Student: The target, a winged helix-turn-helix domain-containing protein, has a single tryptophan, and it sits in a loop at the site our antibody Fv faces.

The target sequence is: MKQTRILTSHFARKRTITVREAIDEHRIMSLPRRILDLEDEGFRFERHRKTNKVTGQRYVQYELTHWPGPAETAARAA

The starting design is: VH: EVQLVESGGGLVQPGGSLRLSCAASGFNVRYFLMHWVRQAPGKGLEWVASILPQVDIISYADSVKGRFTISADTSKNTAYLQMNSLRAEDTAVYYCARQTDPLDPDPRIAYWGQGTLVTVSS VL: DIQMTQSPSSLSASVGDRVTITCRASQSIDNYLAWYQQKPGKAPKLLIYSASSLQSGVPSRFSGSRSGTDFTLTISSLQPEDFATYYCQQSHSDVPTFGQGTKVEIK

Backbone model:
């Protein structure tokens, strides 16, 4: 299965992902590149720069803010 | 208001087939992750399958792969579970459930139907 | 698959008692943990999501907490309508799994 389809499935269940989670959960080694591929498909993301409170390591959390097409408007009709 | 109504359960012989329906109202099934979750008599809950119709994302539990097919007809606002090659261990109440909007920051399964009973017995 | 182990399997308690139910995940699931209440013949009802967030319409006597891979559902003062079976469920992995359930019986 294409890695962008794996990530689409992930985002159906969870709004966010980090590089560590992509490796650990999906064995996706180049999350930033796959996020660019999804953005080309019409997905949009916010990038949150964070620091692990225990280790001090900096990382980026990607947050999905938009699905391609009109789904967001219809889904919030209720 | 959000409502989910399952139907299509019944008694079937091993090796038989059955199709379950989940009629949805109060939301458009195309845009939500829909689940089938089953519960054998006196047992716990087991996730079976999920579909997000907008992007045709489908997943199955290993115990049902190759035998069950989840689908949706968005024009009827209905999800389906086609169950083939049924076994005694598939005997359960089958629930349809809806997950929150994928853009909701707190994913959760808050909406459940009342279930439909499938009995697989000789 | 991530295994969810609940304890106890059942308990008896009186109205007004403080009841705690625990659920242990076989690996880290962050805060992707929900608690459900189920009464005989009814669908599960979501009580707690994201380990500690209270679902809308659920009484404040229900609370959830996390310590590592151990999760706790607490009912601060048991009411007659709380007589039910309780399940935890993880949503960390793409295969959701449930605990085996805890039956709460009123003495």
């Amino acid at each position: 299965m294409k890695q962008t389809r794996i990530l689409t499935s992930h985002f159906a269940r969870k709004r966010t992902i980090t590089v560590r989670e992509a490796i650990d959960e999906h064995r996706i080694m180049s999350l930033p590149r796959r996020i660019l591929d999804l953005e080309d498909e019409g997905f949009r993301f916010e990038r949150h720069r964070k620091t692990n409170k225990v280790t001090g390591q900096r990382y980026v959390q990607y947050e999905l803010t938009h699905w391609p097409g009109p789904a967001e408007t219809a889904a919030r009709a209720a | 208001e959000v409502q989910l109504v399952e139907s299509g359960g019944g008694l079937v012989q091993p090796g038989g087939s059955l199709r379950l329906s989940c009629a949805a109202s109060g939301f458009n099934v195309r845009y939500f992750l829909m689940h089938w979750v089953r519960q054998a008599p006196g047992k716990g809950l087991e996730w079976v399958a999920s579909i997000l119709p907008q992007v045709d994302i489908i997943s199955y539990a290993d115990s049902v792969k190759g035998r069950f097919t989840i689908s949706a007809d968005t024009s009827k606002n209905t999800a389906y579970l086609q169950m083939n090659s049924l076994r005694a261990e598939d005997t359960a109440v089958y629930y349809c459930a809806r997950q929150t909007d994928p853009l909701d920051p707190d994913p959760r399964i808050a909406y459940w139907g009342q279930g439909t009973l499938v009995t697989v017995s000789s | 698959d991530i295994q969810m182990t609940q304890s106890p399997s059942s308990l008896s308690a009186s109205v007004g008692d403080r009841v705690t139910i625990t659920c242990r995940a076989s690996q880290s699931i962050d805060n992707y943990l929900a608690w459900y209440q189920q009464k005989p013949g009814k669908a599960p009802k979501l009580l707690i999501y994201s380990a500690s967030s209270l679902q809308s319409g659920v009484p404040s006597r229900f609370s959830g907490s996390r310590s590592g891979t151990d999760f706790t559902l607490t009912i601060s003062s048991l009411q007659p309508e709380d007589f039910a079976t309780y399940y935890c469920q993880q949503s960390h992995s793409d295969v959701p799994t449930f605990g085996q359930g805890t039956k709460v019986e009123i003495k």

Tutor: All structures and outcomes here are computational predictions, with no assay behind them. Numbering runs sequentially along each chain; binder residues are marked VH or VL, and unmarked ones, like that tryptophan, W67, are the target's.

Student: How does VH I57L with VL Y32Q/D94P affect recognition?

Tutor: Predicted recognition suffers badly. Originally VH I57 lies against the helix bearing R5, T8 and S9, VL Y32 against K14, and VL D94 against R13. The candidate has no reliable pose, so no single replacement can be blamed.

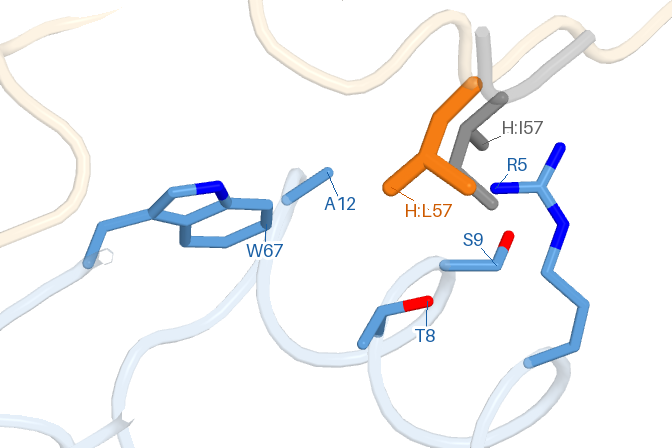
VH I57L beside R5, T8 and S9, with the old side chain gray, the new one orange and target residues blue. Here and below, any dashes link polar atoms that lie close in one sampled model; only those that persist from model to model count as bonds in the text.

Student: Is VH F32Y with VL D94P/P96Y worse at binding than the starting design?

Tutor: No, it's predicted to be better, and becomes the working design. In CDR-L3, VL P94 keeps the contact with R13 and VL Y96 adds one, while VH 32 loses touch with A75. An aromatic ring suits arginine's flat end, which may help, though the three replacements share the credit.

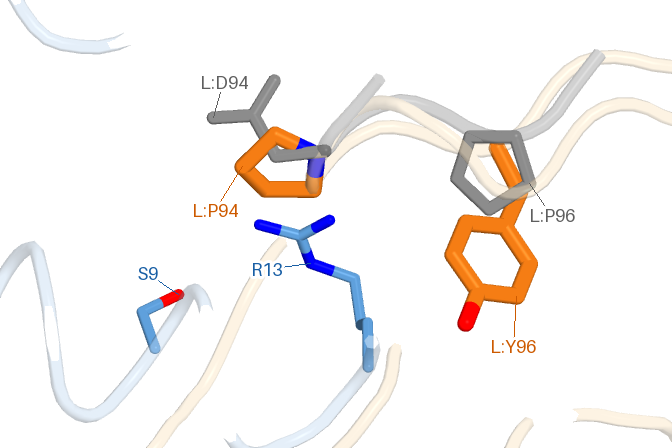
VL D94P/P96Y near S9 and R13.

Student: True or false: VH Q54R would cost some binding.

Tutor: False; it gains predicted binding and is carried forward. Both residues rest on W67, but this CDR-H2 arginine also hydrogen-bonds to the P68 backbone, a link the previous step lost. Its longer reach probably helps.

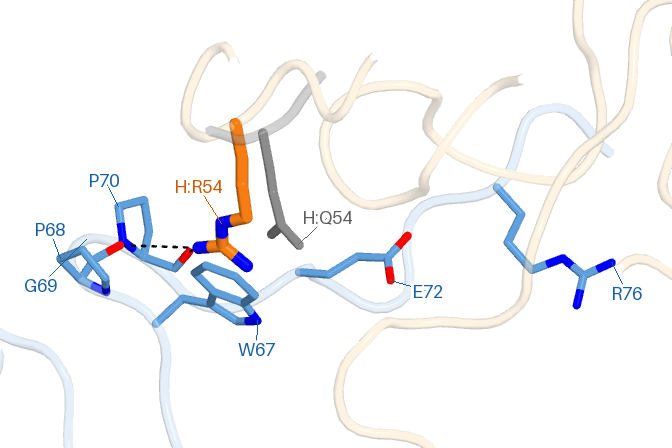
VH Q54R beside W67 and P68.

Student: What is the net effect of VH Y32N/L103N with VL Y32Q?

Tutor: A large predicted loss. VH L103, in CDR-H3, lies against L64, T65 and W67 and bonds to R15 through its backbone. Of these partners, asparagine keeps only W67, and the pose shifts. VL Q32 gains a bond to the R13 backbone, and VH 32 stays out of contact. I suspect the lost hydrophobic packing.

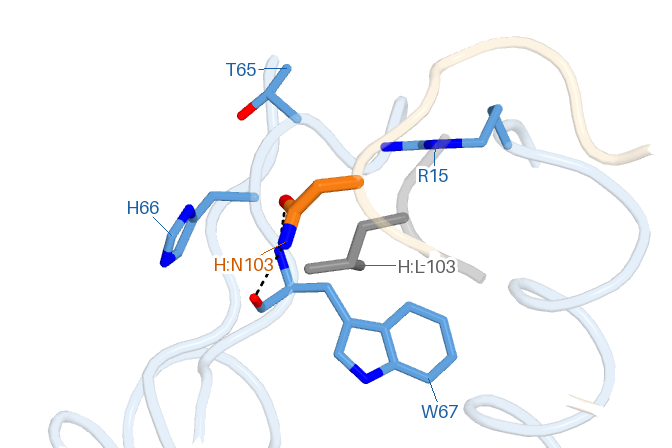
VH L103N near R15, T65 and W67, with the old binder overlaid on the new pose.

Student: How would you characterise the bound state with VH N28S/Y32L and VL H92F?

Tutor: It is strongly destabilised in the model. Neither VH position makes steady contact. VL H92 hydrogen-bonds to K14 and touches E25; phenylalanine can bond only through its backbone, and lies against E21 instead. The pose moves, taking VH L52 and VH V55 off W67.

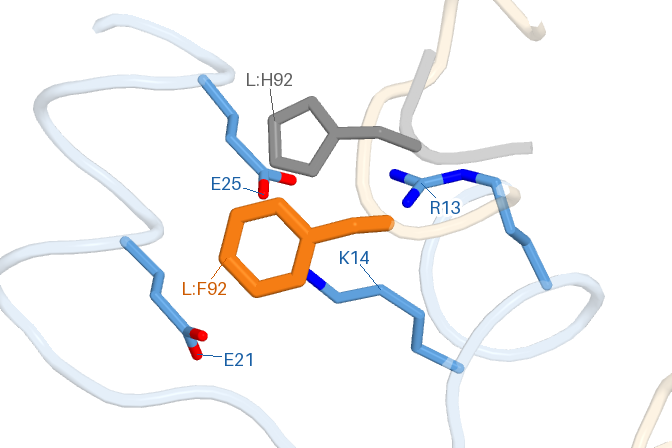
VL H92F among R13, K14, E21 and E25.

Student: Estimate whether VH F27G/P102V improves, impairs or maintains binding.

Tutor: The prediction is that it impairs it. Valine touches A12 and W67 just as proline does, and VH 27 has no steady contact, so contacts don't explain it. Both replacements could loosen their loops.

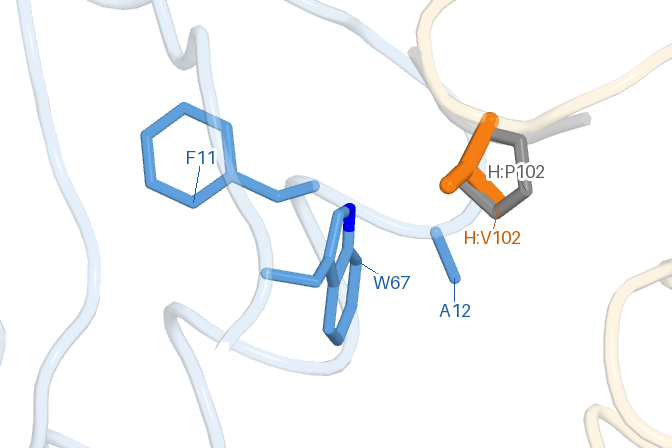
VH P102V beside A12 and W67.

Student: Help me understand what VL H92S/P94D/Y96W does to recognition.

Tutor: It suffers severely in the prediction, with no dependable pose. These replacements alter the histidine at K14 and E25 and two residues against R13 together, so their effects can't be separated.

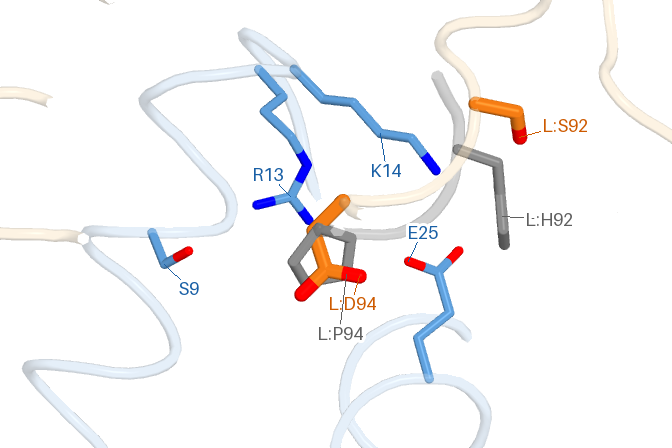
VL H92S/P94D near R13, K14 and E25.

Student: Is VH L52F/V55I/D56Q worse than the working design?

Tutor: Yes, far worse by prediction. Yet VH 52 still touches A12 and W67, VH 55 still touches T8 and W67, and the backbone bonds to R5 survive. Neighbouring VH I57 loses T8. Extra bulk may crowd CDR-H2, but the contacts say little.

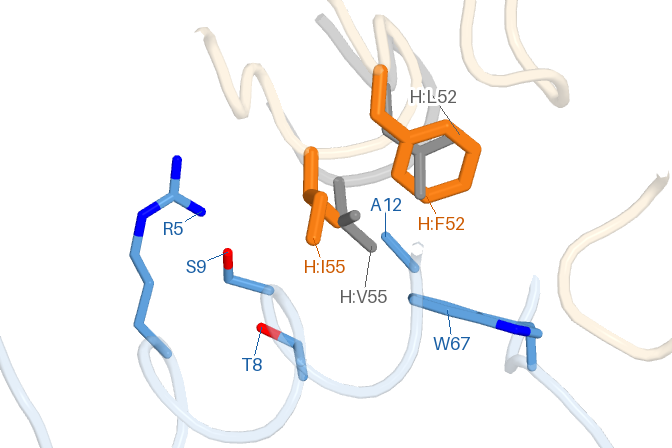
VH L52F/V55I near T8, A12 and W67.

Student: True or false: VH G26N/P107S with VL S93A would cost binding.

Tutor: True, much predicted binding is lost, and no trustworthy pose emerges. VH P107 and VL S93 only graze R13, and VH G26 has no steady contact. Loop shape may matter more here than direct contact.

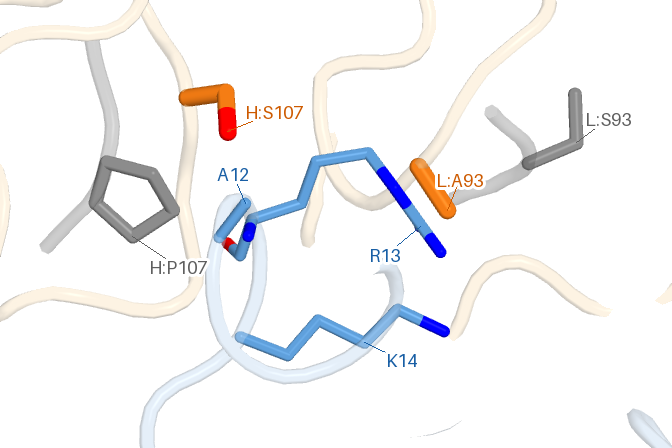
VH P107S and VL S93A near R13, with the variant overlaid on the earlier pose.

Student: What is the net result of VH G26Y/L103I with VL Y96H?

Tutor: A heavy computed loss, without a credible pose. The leucine against L64, T65 and W67 changes shape while the ring against R13 shrinks. Either could matter, as could replacing the glycine.

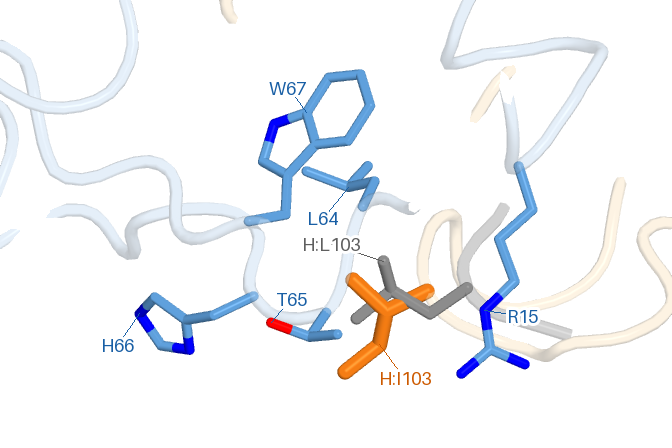
VH L103I near L64, T65 and W67.

Student: What does VH I57L alone do to the bound state?

Tutor: It is predicted to destabilise it. Isoleucine touches R5, T8 and S9; leucine keeps only S9. Moving the side chain's branch seems to lessen its fit to this helix.

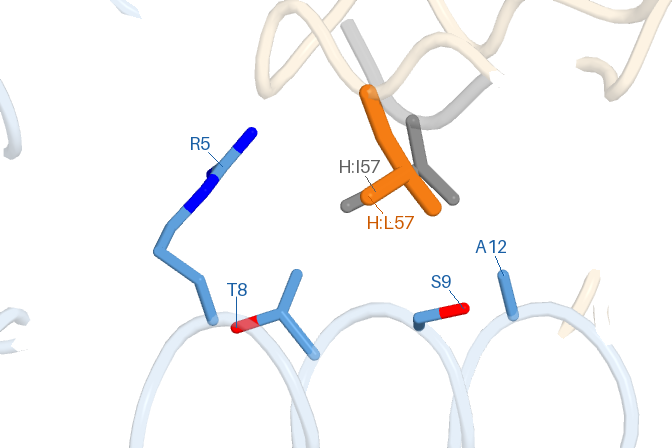
VH I57L beside R5, T8 and S9.

Student: What is your estimate for VH P102I?

Tutor: It likely impairs binding greatly, as the model finds no convincing pose. Proline sits against A12 and W67, and its compact ring may hold CDR-H3 in a shape that a branched side chain supports less well.

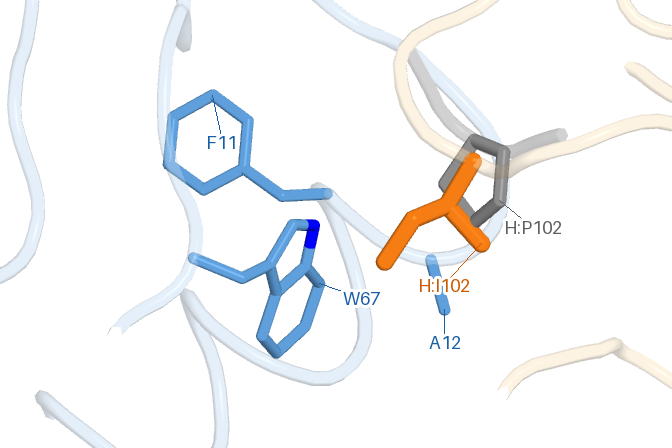
VH P102I near F11, A12 and W67.

Student: I wonder how VH I57L with VL Y32Q affects recognition.

Tutor: Predicted recognition improves, making this the working design. VH L57 again touches only S9, but VL Q32 trades tyrosine's contact with K14 for a hydrogen bond to the R13 backbone. CDR-H1 gains A71 and E72, and VH Q99 bonds to the A12 backbone, though some other contacts with A12 and K14 go. Since the leucine alone hurts, the glutamine appears responsible. Context matters, because both earlier candidates containing it fare badly.

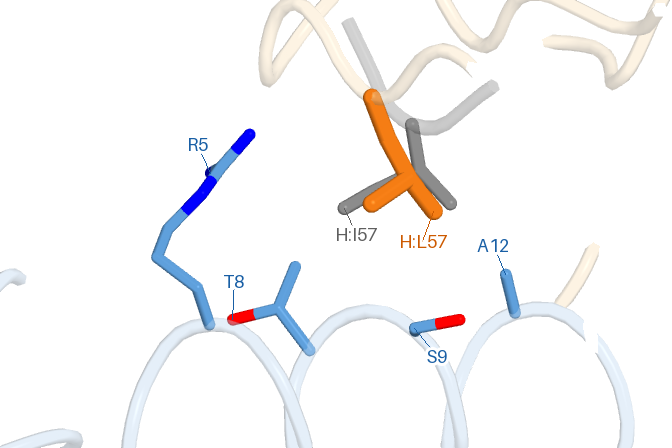
VH I57L near R5, T8, S9 and A12.

Student: Is VH G26R/F27H with VL D30S any worse?

Tutor: No, they're comparable in the model, and the working design stays. Serine gives up the salt bridge from VL D30 to K14 but also ends its closeness to the like-charged E21 and E25, so the effects may cancel. VH 26 remains out of contact, and VH 27 still just brushes E72.

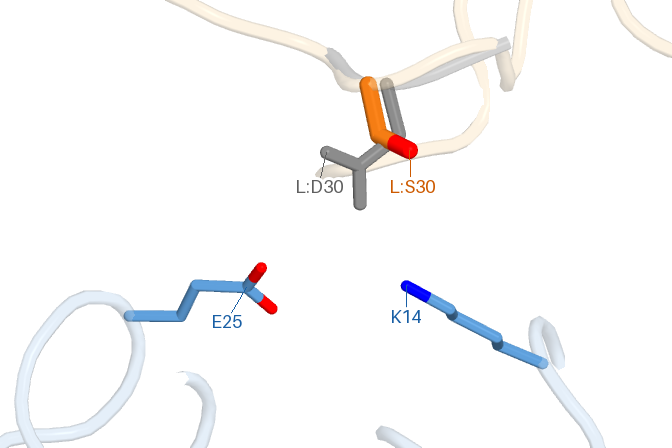
VL D30S near K14 and E25.

Student: True or false: VH Y31V/P102I would lose binding.

Tutor: True, the model shows a loss. Valine keeps E72 but drops A71, and VH N28 and VH Y32 lose their bonds to E72. Isoleucine stays on W67 this time, but it is a suspect given its earlier result.

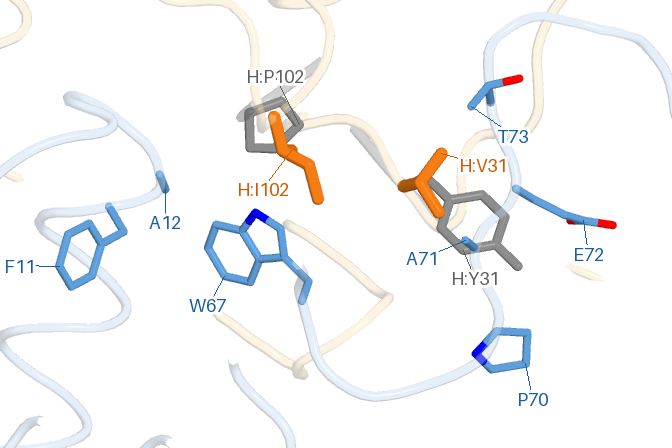
VH Y31V/P102I near W67, A71 and E72.

Student: And the net effect of VH G26T/N28K/Y31T?

Tutor: Essentially none is predicted, so nothing is adopted. VH 28 and VH 31 give up their contacts with A71 and E72, and VH 26 still has none. That patch looks fairly dispensable.

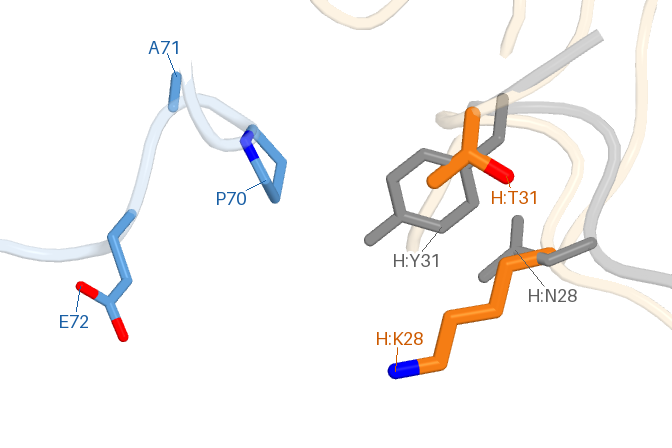
VH N28K/Y31T near P70, A71 and E72.

Student: How does the bound state respond to VH L103Y with VL S93L?

Tutor: It is greatly destabilised in the prediction, leaving no reliable pose. Tyrosine may be too large against L64, T65 and W67, or leucine may disturb the backbone bond from VL S93 to R13.

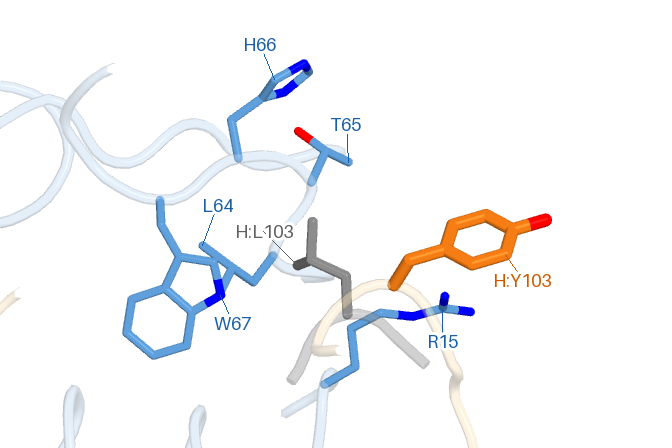
VH L103Y near L64, T65 and W67, with the variant overlaid on the earlier pose.

Student: Would VH F27H/Y32N improve, impair or maintain binding?

Tutor: It is expected to impair it. Asparagine loses tyrosine's hydrogen bond and packing with E72, and neighbouring contacts there fade. VH R54 also loses its bond to P68, which may matter more, since E72 contacts seem expendable.

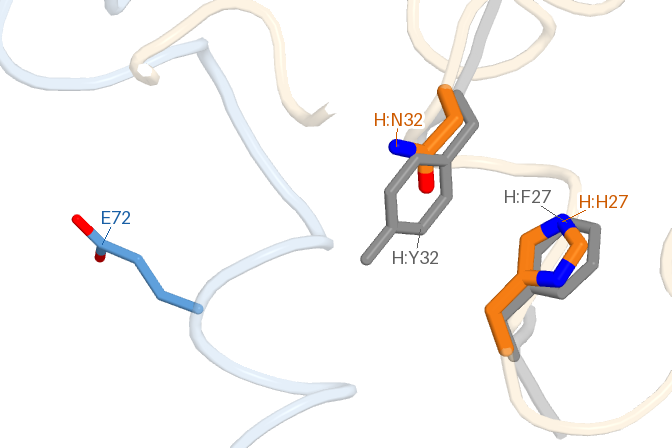
VH F27H/Y32N near E72.

Student: Which design comes out best overall?

Tutor: The one carrying VH F32Y/Q54R/I57L and VL Y32Q/D94P/P96Y, with a confidently modelled interface and far better predicted binding than the start.

Its sequence is: VH: EVQLVESGGGLVQPGGSLRLSCAASGFNVRYYLMHWVRQAPGKGLEWVASILPRVDLISYADSVKGRFTISADTSKNTAYLQMNSLRAEDTAVYYCARQTDPLDPDPRIAYWGQGTLVTVSS VL: DIQMTQSPSSLSASVGDRVTITCRASQSIDNQLAWYQQKPGKAPKLLIYSASSLQSGVPSRFSGSRSGTDFTLTISSLQPEDFATYYCQQSHSPVYTFGQGTKVEIK

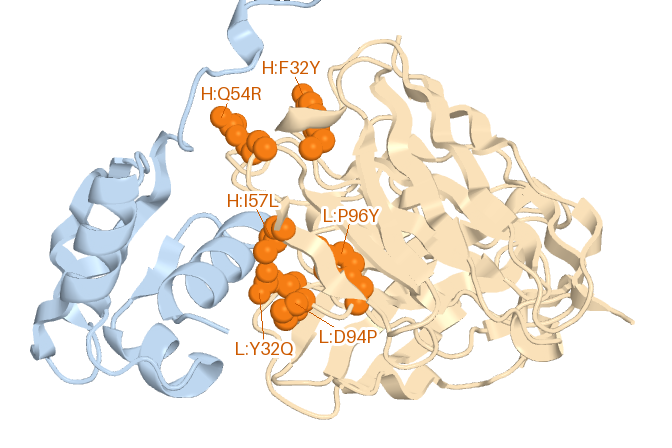
The final complex, with the target pale blue, the binder pale orange and side chains differing from the start as orange spheres.

Student: So what does this target want from a binder?

Tutor: The predictions favor a close fit around W67 and R13. At W67, that means modest hydrophobic side chains, VH L52, V55, P102 and L103, plus VH R54 reaching the P68 backbone. CDR-H2 also bonds to R5 through its own backbone. At R13, they favor VL P94 and the aromatic VL Y96 for packing, VL Q32 as a polar partner for the target's backbone, and backbone bonds from VL 91 to 93, with histidine kept at VL 92.

They argue against enlarging the CDR-H2 hydrophobics or replacing VH P102, VH L103 or VL H92, though most of that evidence comes from combined replacements. VH 26, 28 and 31 and VL 30 look more tolerant. Judge each replacement in context: VH I57L lowers predicted binding alone, yet belongs to the best design.